Shaping a nanobody against an Lrp/AsnC family regulator

A phenylalanine sat on one of the target's strands, between an alanine and a proline, and offered its ring to the nanobody's CDR2 loop. The target was an Lrp/AsnC family transcriptional regulator from the TACK group, possibly just one domain of it. The structures here were models, and every reported effect on binding came from calculation rather than experiment.

Target sequence: MQNMKALALIRIKGQSSPQKGIQAILKVQGVEMAFPVFGRFDAVALLSAENLEKLKETVLKIRAVEGVKKTETLIQV

Starting nanobody: QVQLQESGGGLVQAGGSLRLSCAASGSTISNMIMGWYRQAPGKLRELVAAILSTGITNYADSVKGRFTISRDNAKNTVYLQMNSLKAEDTAVYYCNAIEVLRDGFYRYWGQGTQVTVSS

A model of the two together, with the target as the first chain:
Amino acid sequence: MQNMKALALIRIKGQSSPQKGIQAILKVQGVEMAFPVFGRFDAVALLSAENLEKLKETVLKIRAVEGVKKTETLIQV
Amino acid sequence: QVQLQESGGGLVQAGGSLRLSCAASGSTISNMIMGWYRQAPGKLRELVAAILSTGITNYADSVKGRFTISRDNAKNTVYLQMNSLKAEDTAVYYCNAIEVLRDGFYRYWGQGTQVTVSS
Repeated sequence: MQNMKALALIRIKGQSSPQKGIQAILKVQGVEMAFPVFGRFDAVALLSAENLEKLKETVLKIRAVEGVKKTETLIQV
Repeated sequence: QVQLQESGGGLVQAGGSLRLSCAASGSTISNMIMGWYRQAPGKLRELVAAILSTGITNYADSVKGRFTISRDNAKNTVYLQMNSLKAEDTAVYYCNAIEVLRDGFYRYWGQGTQVTVSS
């Protein structure tokens, strides 16, 4: 089964405790890894999905995590 | 373009240690996300460990506390220190680089190095 890969750049409200947000993001199906970052975004996650439709579902689940304010998705070139 | 070459694999007894190296050439890895994946026969390739350009790390639960990923940007090299090896760690280990661009990312793979843990 071929998987689509993407990087989600994630803005999390209340940056004083990004650990809770990252733990929740790691529990979303399709999230392979997640890391805190510093700058315009607070976390980066590597996503794996069967197809574009499933990838969009994973992004929506990430956006539903408490404190997630914004996401930008980078596609593997 | 970056080329990745793994080394340091081999045969080792359970409970032993190995250190894998991934030498990069063609481009600096200093701004890339680096990682180690492994694939056992008949299984899908799985993430073992990853390290950001900032030094922040992430590990698979199965290796946490036993394996350590590190990077030496001056030598353009990434390492995986593997301690307390178990038979289930037997696999081909692949180095991986992720180069993040404005509108996407590239992913690069090495050829792999065999690690065999005997009981």

Residues are numbered sequentially along each chain, without an antibody scheme. That phenylalanine was the target's F35, and nearby lay its C-terminal stretch, L74 to V77, which met CDR3. Each mutant was made from the incumbent, the best design so far, and compared with it. All mutations were in the nanobody.

The first mutant combined Y106→R and R107→M in CDR3. Y106 had rested on the target's V77, while R107 formed a salt bridge with its E32 but sat near the positive K5. Computed binding went up, and this became the incumbent. R106 still met V77, and M107 lay against the target's K5 and Q76. Relieving charge repulsion may have outweighed losing the salt bridge, though neither mutation was tested alone.

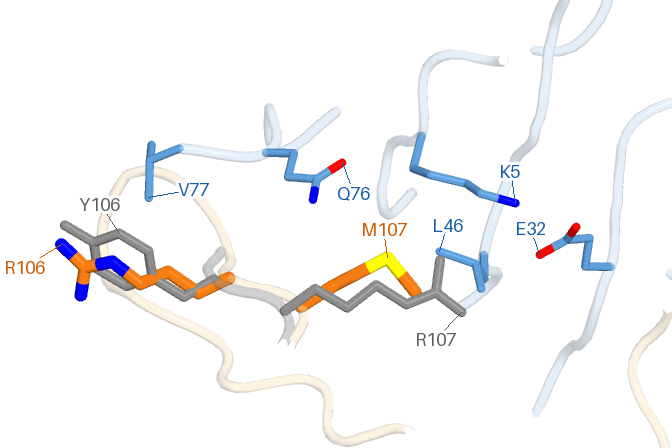
R107→M and Y106→R near the target's K5, E32, Q76 and V77, with old side chains gray, new ones orange and target residues blue. In every panel, a dashed line is a polar contact in that particular model; the text goes by what most predictions agree on, which may be fewer bonds.

Next came L52→T in CDR2 and F105→V in CDR3. L52 had touched the target's F35. F105 nestled among its K5, A6, L7, L74, I75 and Q76, with backbone hydrogen bonds to I75 and V77. The mutant was predicted to bind far worse. T52 still reached F35, but V105 lost K5, A6 and I75, suggesting that valine was too small for the ring's space.

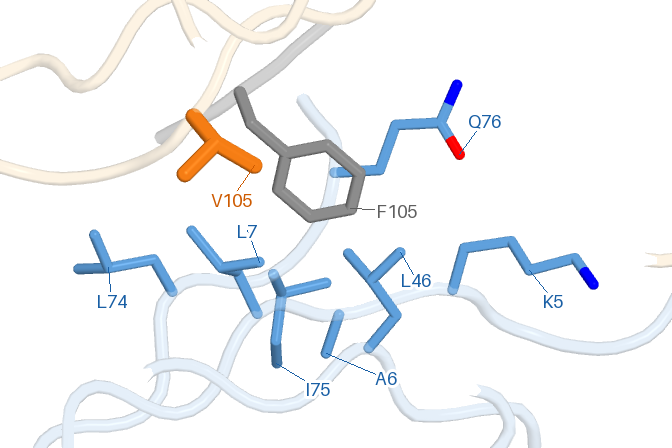
F105→V among the target's K5, A6, L7, L74, I75 and Q76.

I56→L altered a CDR2 residue that leaned on the target's P36. Computed binding held level, and the incumbent stayed. Leucine reached F35 as well, but trading one similar hydrophobic side chain for another apparently mattered little.

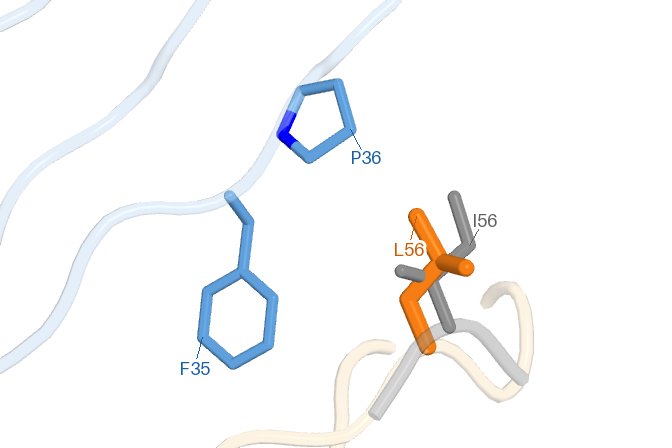
I56→L beside the target's F35 and P36.

I51→G and N58→K changed two CDR2 residues, the first grazing the target's F35 and the second resting on it. The pair performed about the same in silico and was not kept. Both replacements related to F35 much as before, and lysine found no new partner.

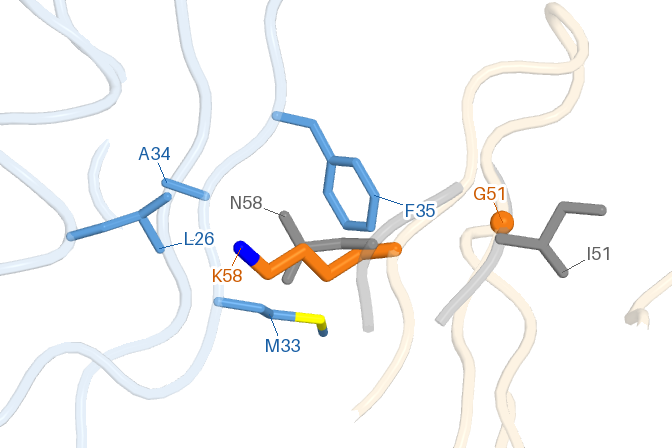
N58→K and I51→G near the target's L26, M33, A34 and F35.

D103→I, G104→M and F105→S rewrote part of CDR3, where D103 and G104 only brushed the target's C-terminal stretch and F105 was well embedded. Computed binding went down. M104 gained the target's V77, and S105 kept the backbone bonds and added a hydrogen bond to the L74 backbone. These gains probably could not replace the ring's hydrophobic contacts.

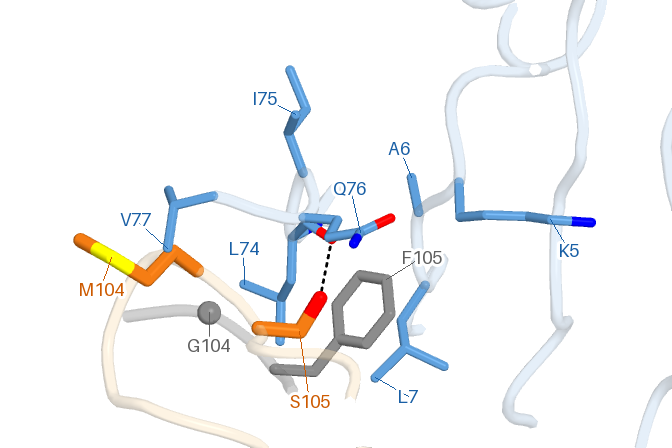
F105→S and G104→M near the target's L7, L74, I75 and V77.

R106→P replaced the residue lying against the target's V77. This mutant underperformed badly in silico, and the model could not place it reliably. Proline restricts the backbone and lacks an amide hydrogen, so it may have disturbed the pairing between neighboring F105 and the target.

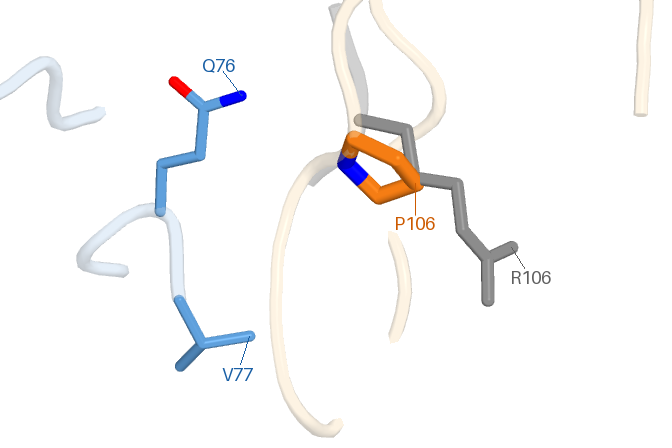
R106→P beside the target's Q76 and V77.

Another CDR3 mutant carried L101→I, D103→Y and F105→Y. L101 and D103 had skimmed the target around L74, while F105 spanned K5 to L7 and L74 to Q76. It was predicted to bind worse. I101 reached the target's V77, and Y105 kept most of the ring's contacts while hydrogen bonding to the K5 backbone. Burying a hydroxyl may have been costly, but the contacts gave no clear explanation.

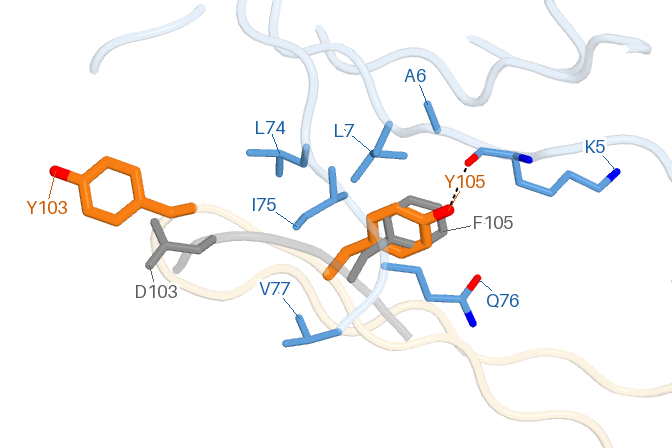
F105→Y and D103→Y near the target's K5, L7, L74 and I75.

N58→G and R106→D removed side chains that touched the target's F35 and V77, respectively. Computed binding hardly moved, and the incumbent remained. Both contacts faded, which suggested that neither old side chain contributed much.

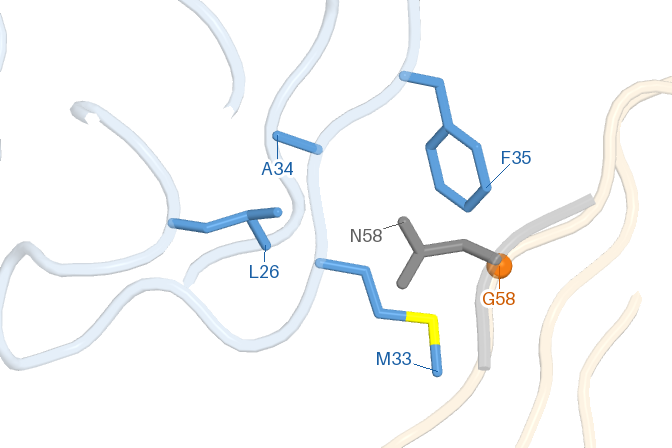
N58→G near the target's L26, M33, A34 and F35.

G104→D added a side chain where glycine had only glanced off the target's L74, I75 and V77. Predicted binding was much the same, so glycine stayed. Aspartate met V77, but a charged group probably gained little from a hydrophobic partner.

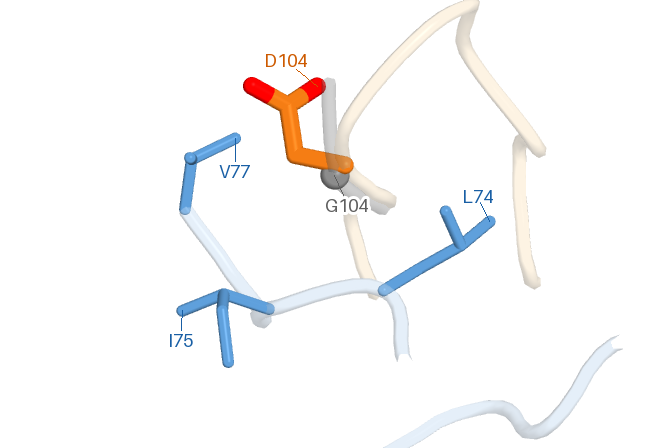
G104→D beside the target's L74, I75 and V77.

T57→A trimmed a CDR2 residue at the fringe of the target's F35. It matched the incumbent in silico without displacing it. Alanine was just as marginal, as might be expected at a position so little involved.

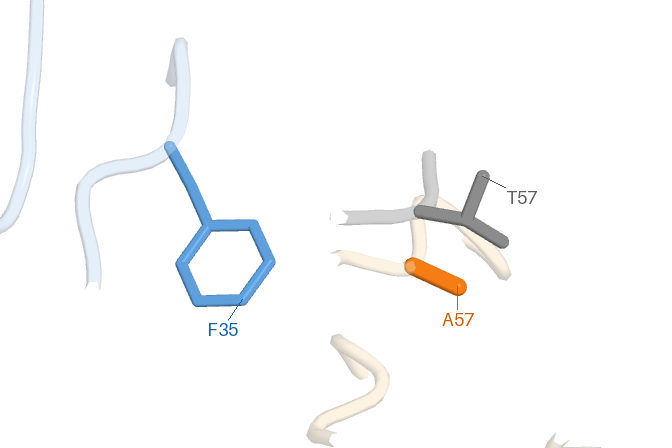
T57→A near the target's F35.

N58→Q lengthened the amide side chain resting on the target's F35. The mutant was predicted to bind better and became the incumbent. Glutamine touched the target's L26, M33 and F35 and hydrogen bonded to the backbone of E32 and A34. The extra methylene seemingly brought the amide within reach of bonds that asparagine, lysine and glycine had not made.

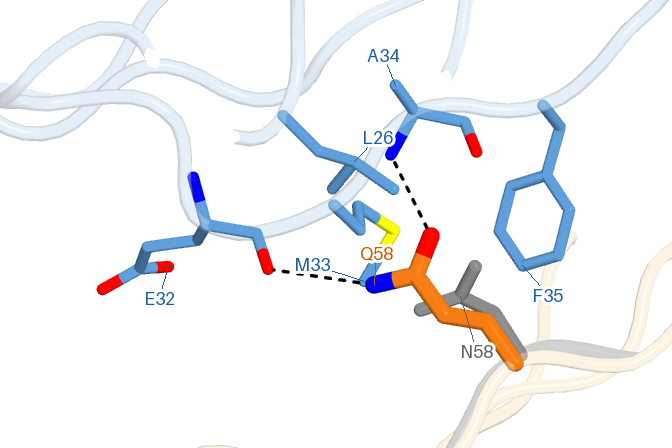
N58→Q among the target's L26, E32, M33, A34 and F35.

I56→L returned alongside I98→L and V100→I in CDR3. I56 by then touched the target's F35 and P36, I98 met its M33 and L46, and V100 barely reached L7 and L74. The trio outperformed the incumbent in silico and was carried forward. L56 held the same partners, L98 exchanged M33 for L7, and I100 also settled on L7. Since I56→L had earlier been neutral, fuller packing around L7 was the likelier cause.

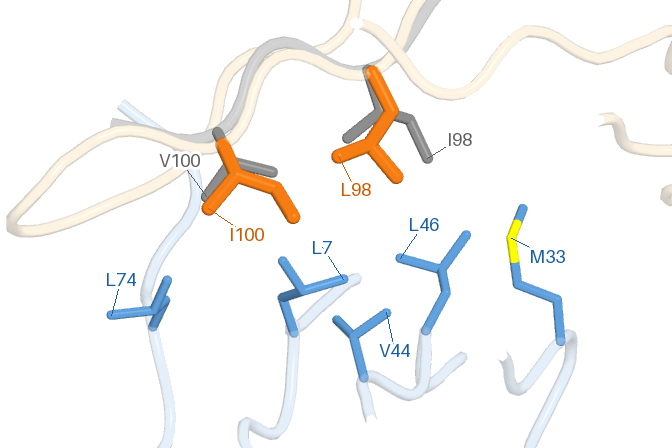
I98→L and V100→I near the target's L7, M33, V44 and L46.

L56→V and F105→M followed. L56 covered the target's F35 and P36, and F105 now counted L46 among its partners. Down went computed binding. V56 lost P36, and M105 lost L7, L46 and I75. Either the shorter valine or the missing ring could have been responsible.

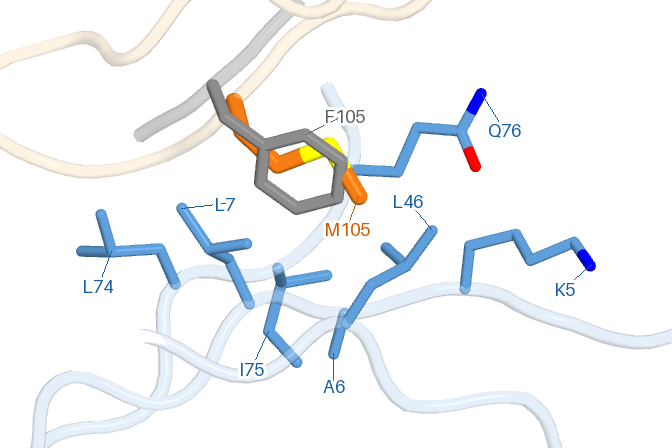
F105→M among the target's K5, A6, L7, L46, L74 and Q76.

L56→S and F105→L altered those same contacts, with the target's F35 and P36 and with its pocket around L7. Predicted binding was far worse. S56 scarcely touched F35, and L105 kept its backbone bonds but lay against only A6, L7 and L74. Thinner packing at both ends of the site probably explained the drop.

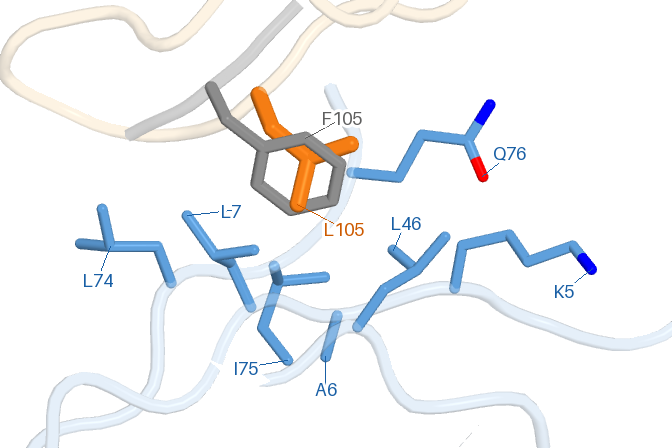
F105→L among the target's A6, L7, L46, L74 and Q76.

L52→S shrank another residue in contact with the target's F35. Computed binding went up, making this the incumbent. Serine still touched F35, the nanobody's I33 joined it there, and I100 reached the target's V44, although Q58 lost M33 and its bond to E32. A smaller side chain may have let the surfaces settle together differently.

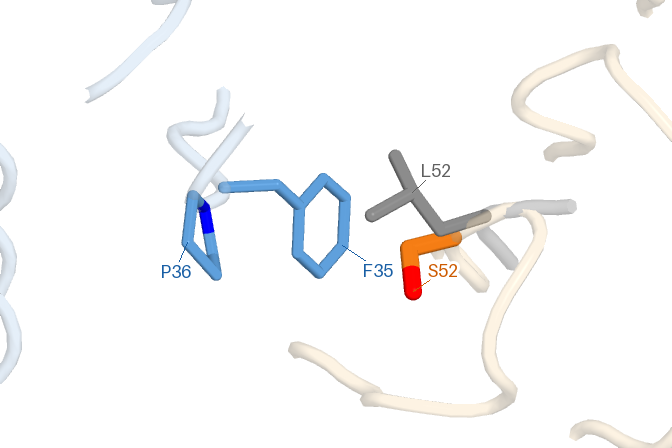
L52→S beside the target's F35 and P36.

L56→F, F105→D and R106→M changed residues touching the target's F35 and P36, its L7 pocket and its V77, respectively. The mutant was predicted to bind far worse, with no trustworthy docked arrangement. Putting a charge into the hydrophobic pocket was the likeliest problem, though that mutation was not isolated.

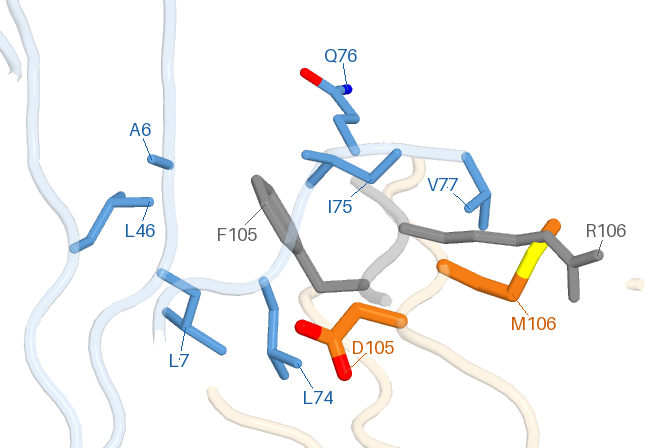
F105→D and R106→M, laid onto the earlier design's pose, near the target's L7, L46, L74 and V77.

I33→V in CDR1 came with L101→H and R106→D. The nanobody's I33 had touched the target's M33 and F35, L101 grazed L74 and V77, and R106 rested on V77. This combination underperformed in silico. V33 kept its partners, but D106 drew away from V77, and L98 lost the target's L7 and L46. R106→D had been tolerated in another mutant, so the loosened packing at L98 seemed a better explanation.

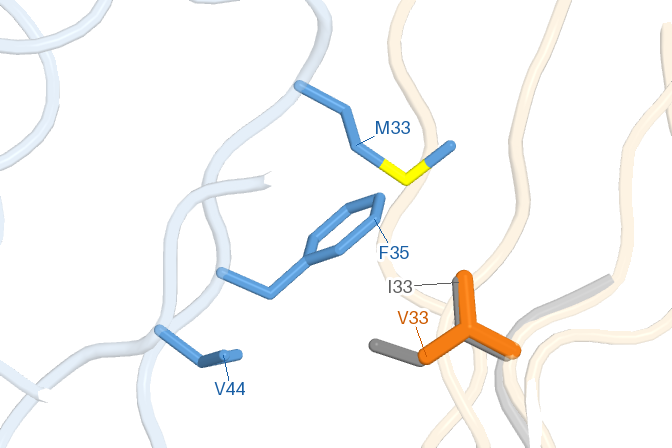
I33→V near the target's M33, F35 and V44.

The best design overall carried L52→S, I56→L, N58→Q, I98→L, V100→I, Y106→R and R107→M. It was predicted to bind far better than the starting nanobody, with a confidently modelled interface.

Final nanobody: QVQLQESGGGLVQAGGSLRLSCAASGSTISNMIMGWYRQAPGKLRELVAAISSTGLTQYADSVKGRFTISRDNAKNTVYLQMNSLKAEDTAVYYCNALEILRDGFRMYWGQGTQVTVSS

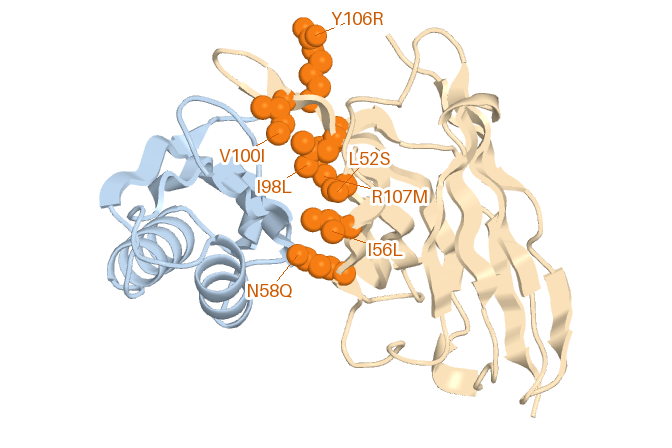
The final complex, with the target pale blue, the nanobody pale orange and the side chains that differ from the start as orange spheres.

The predictions favored covering two hydrophobic areas of this target. At its L7, L46 and C-terminal stretch, they favored phenylalanine at nanobody position 105, backbone hydrogen bonds to I75 and V77, and aliphatic support from L98 and I100. Every mutant that replaced F105 fared worse in silico, though each carried other mutations too.

Around the target's F35, they favored hydrophobic residues at nanobody positions 33 and 56, a small serine at 52, and glutamine at 58 to reach the A34 backbone. The framework's Y37 and L47 met the target's E32 and M33, while nanobody positions 57 and 104 tolerated the single swaps tried. The things to avoid appeared to be a smaller or polar residue at 105, proline at 106 and, more tentatively, a positive charge at 107 beside the target's K5.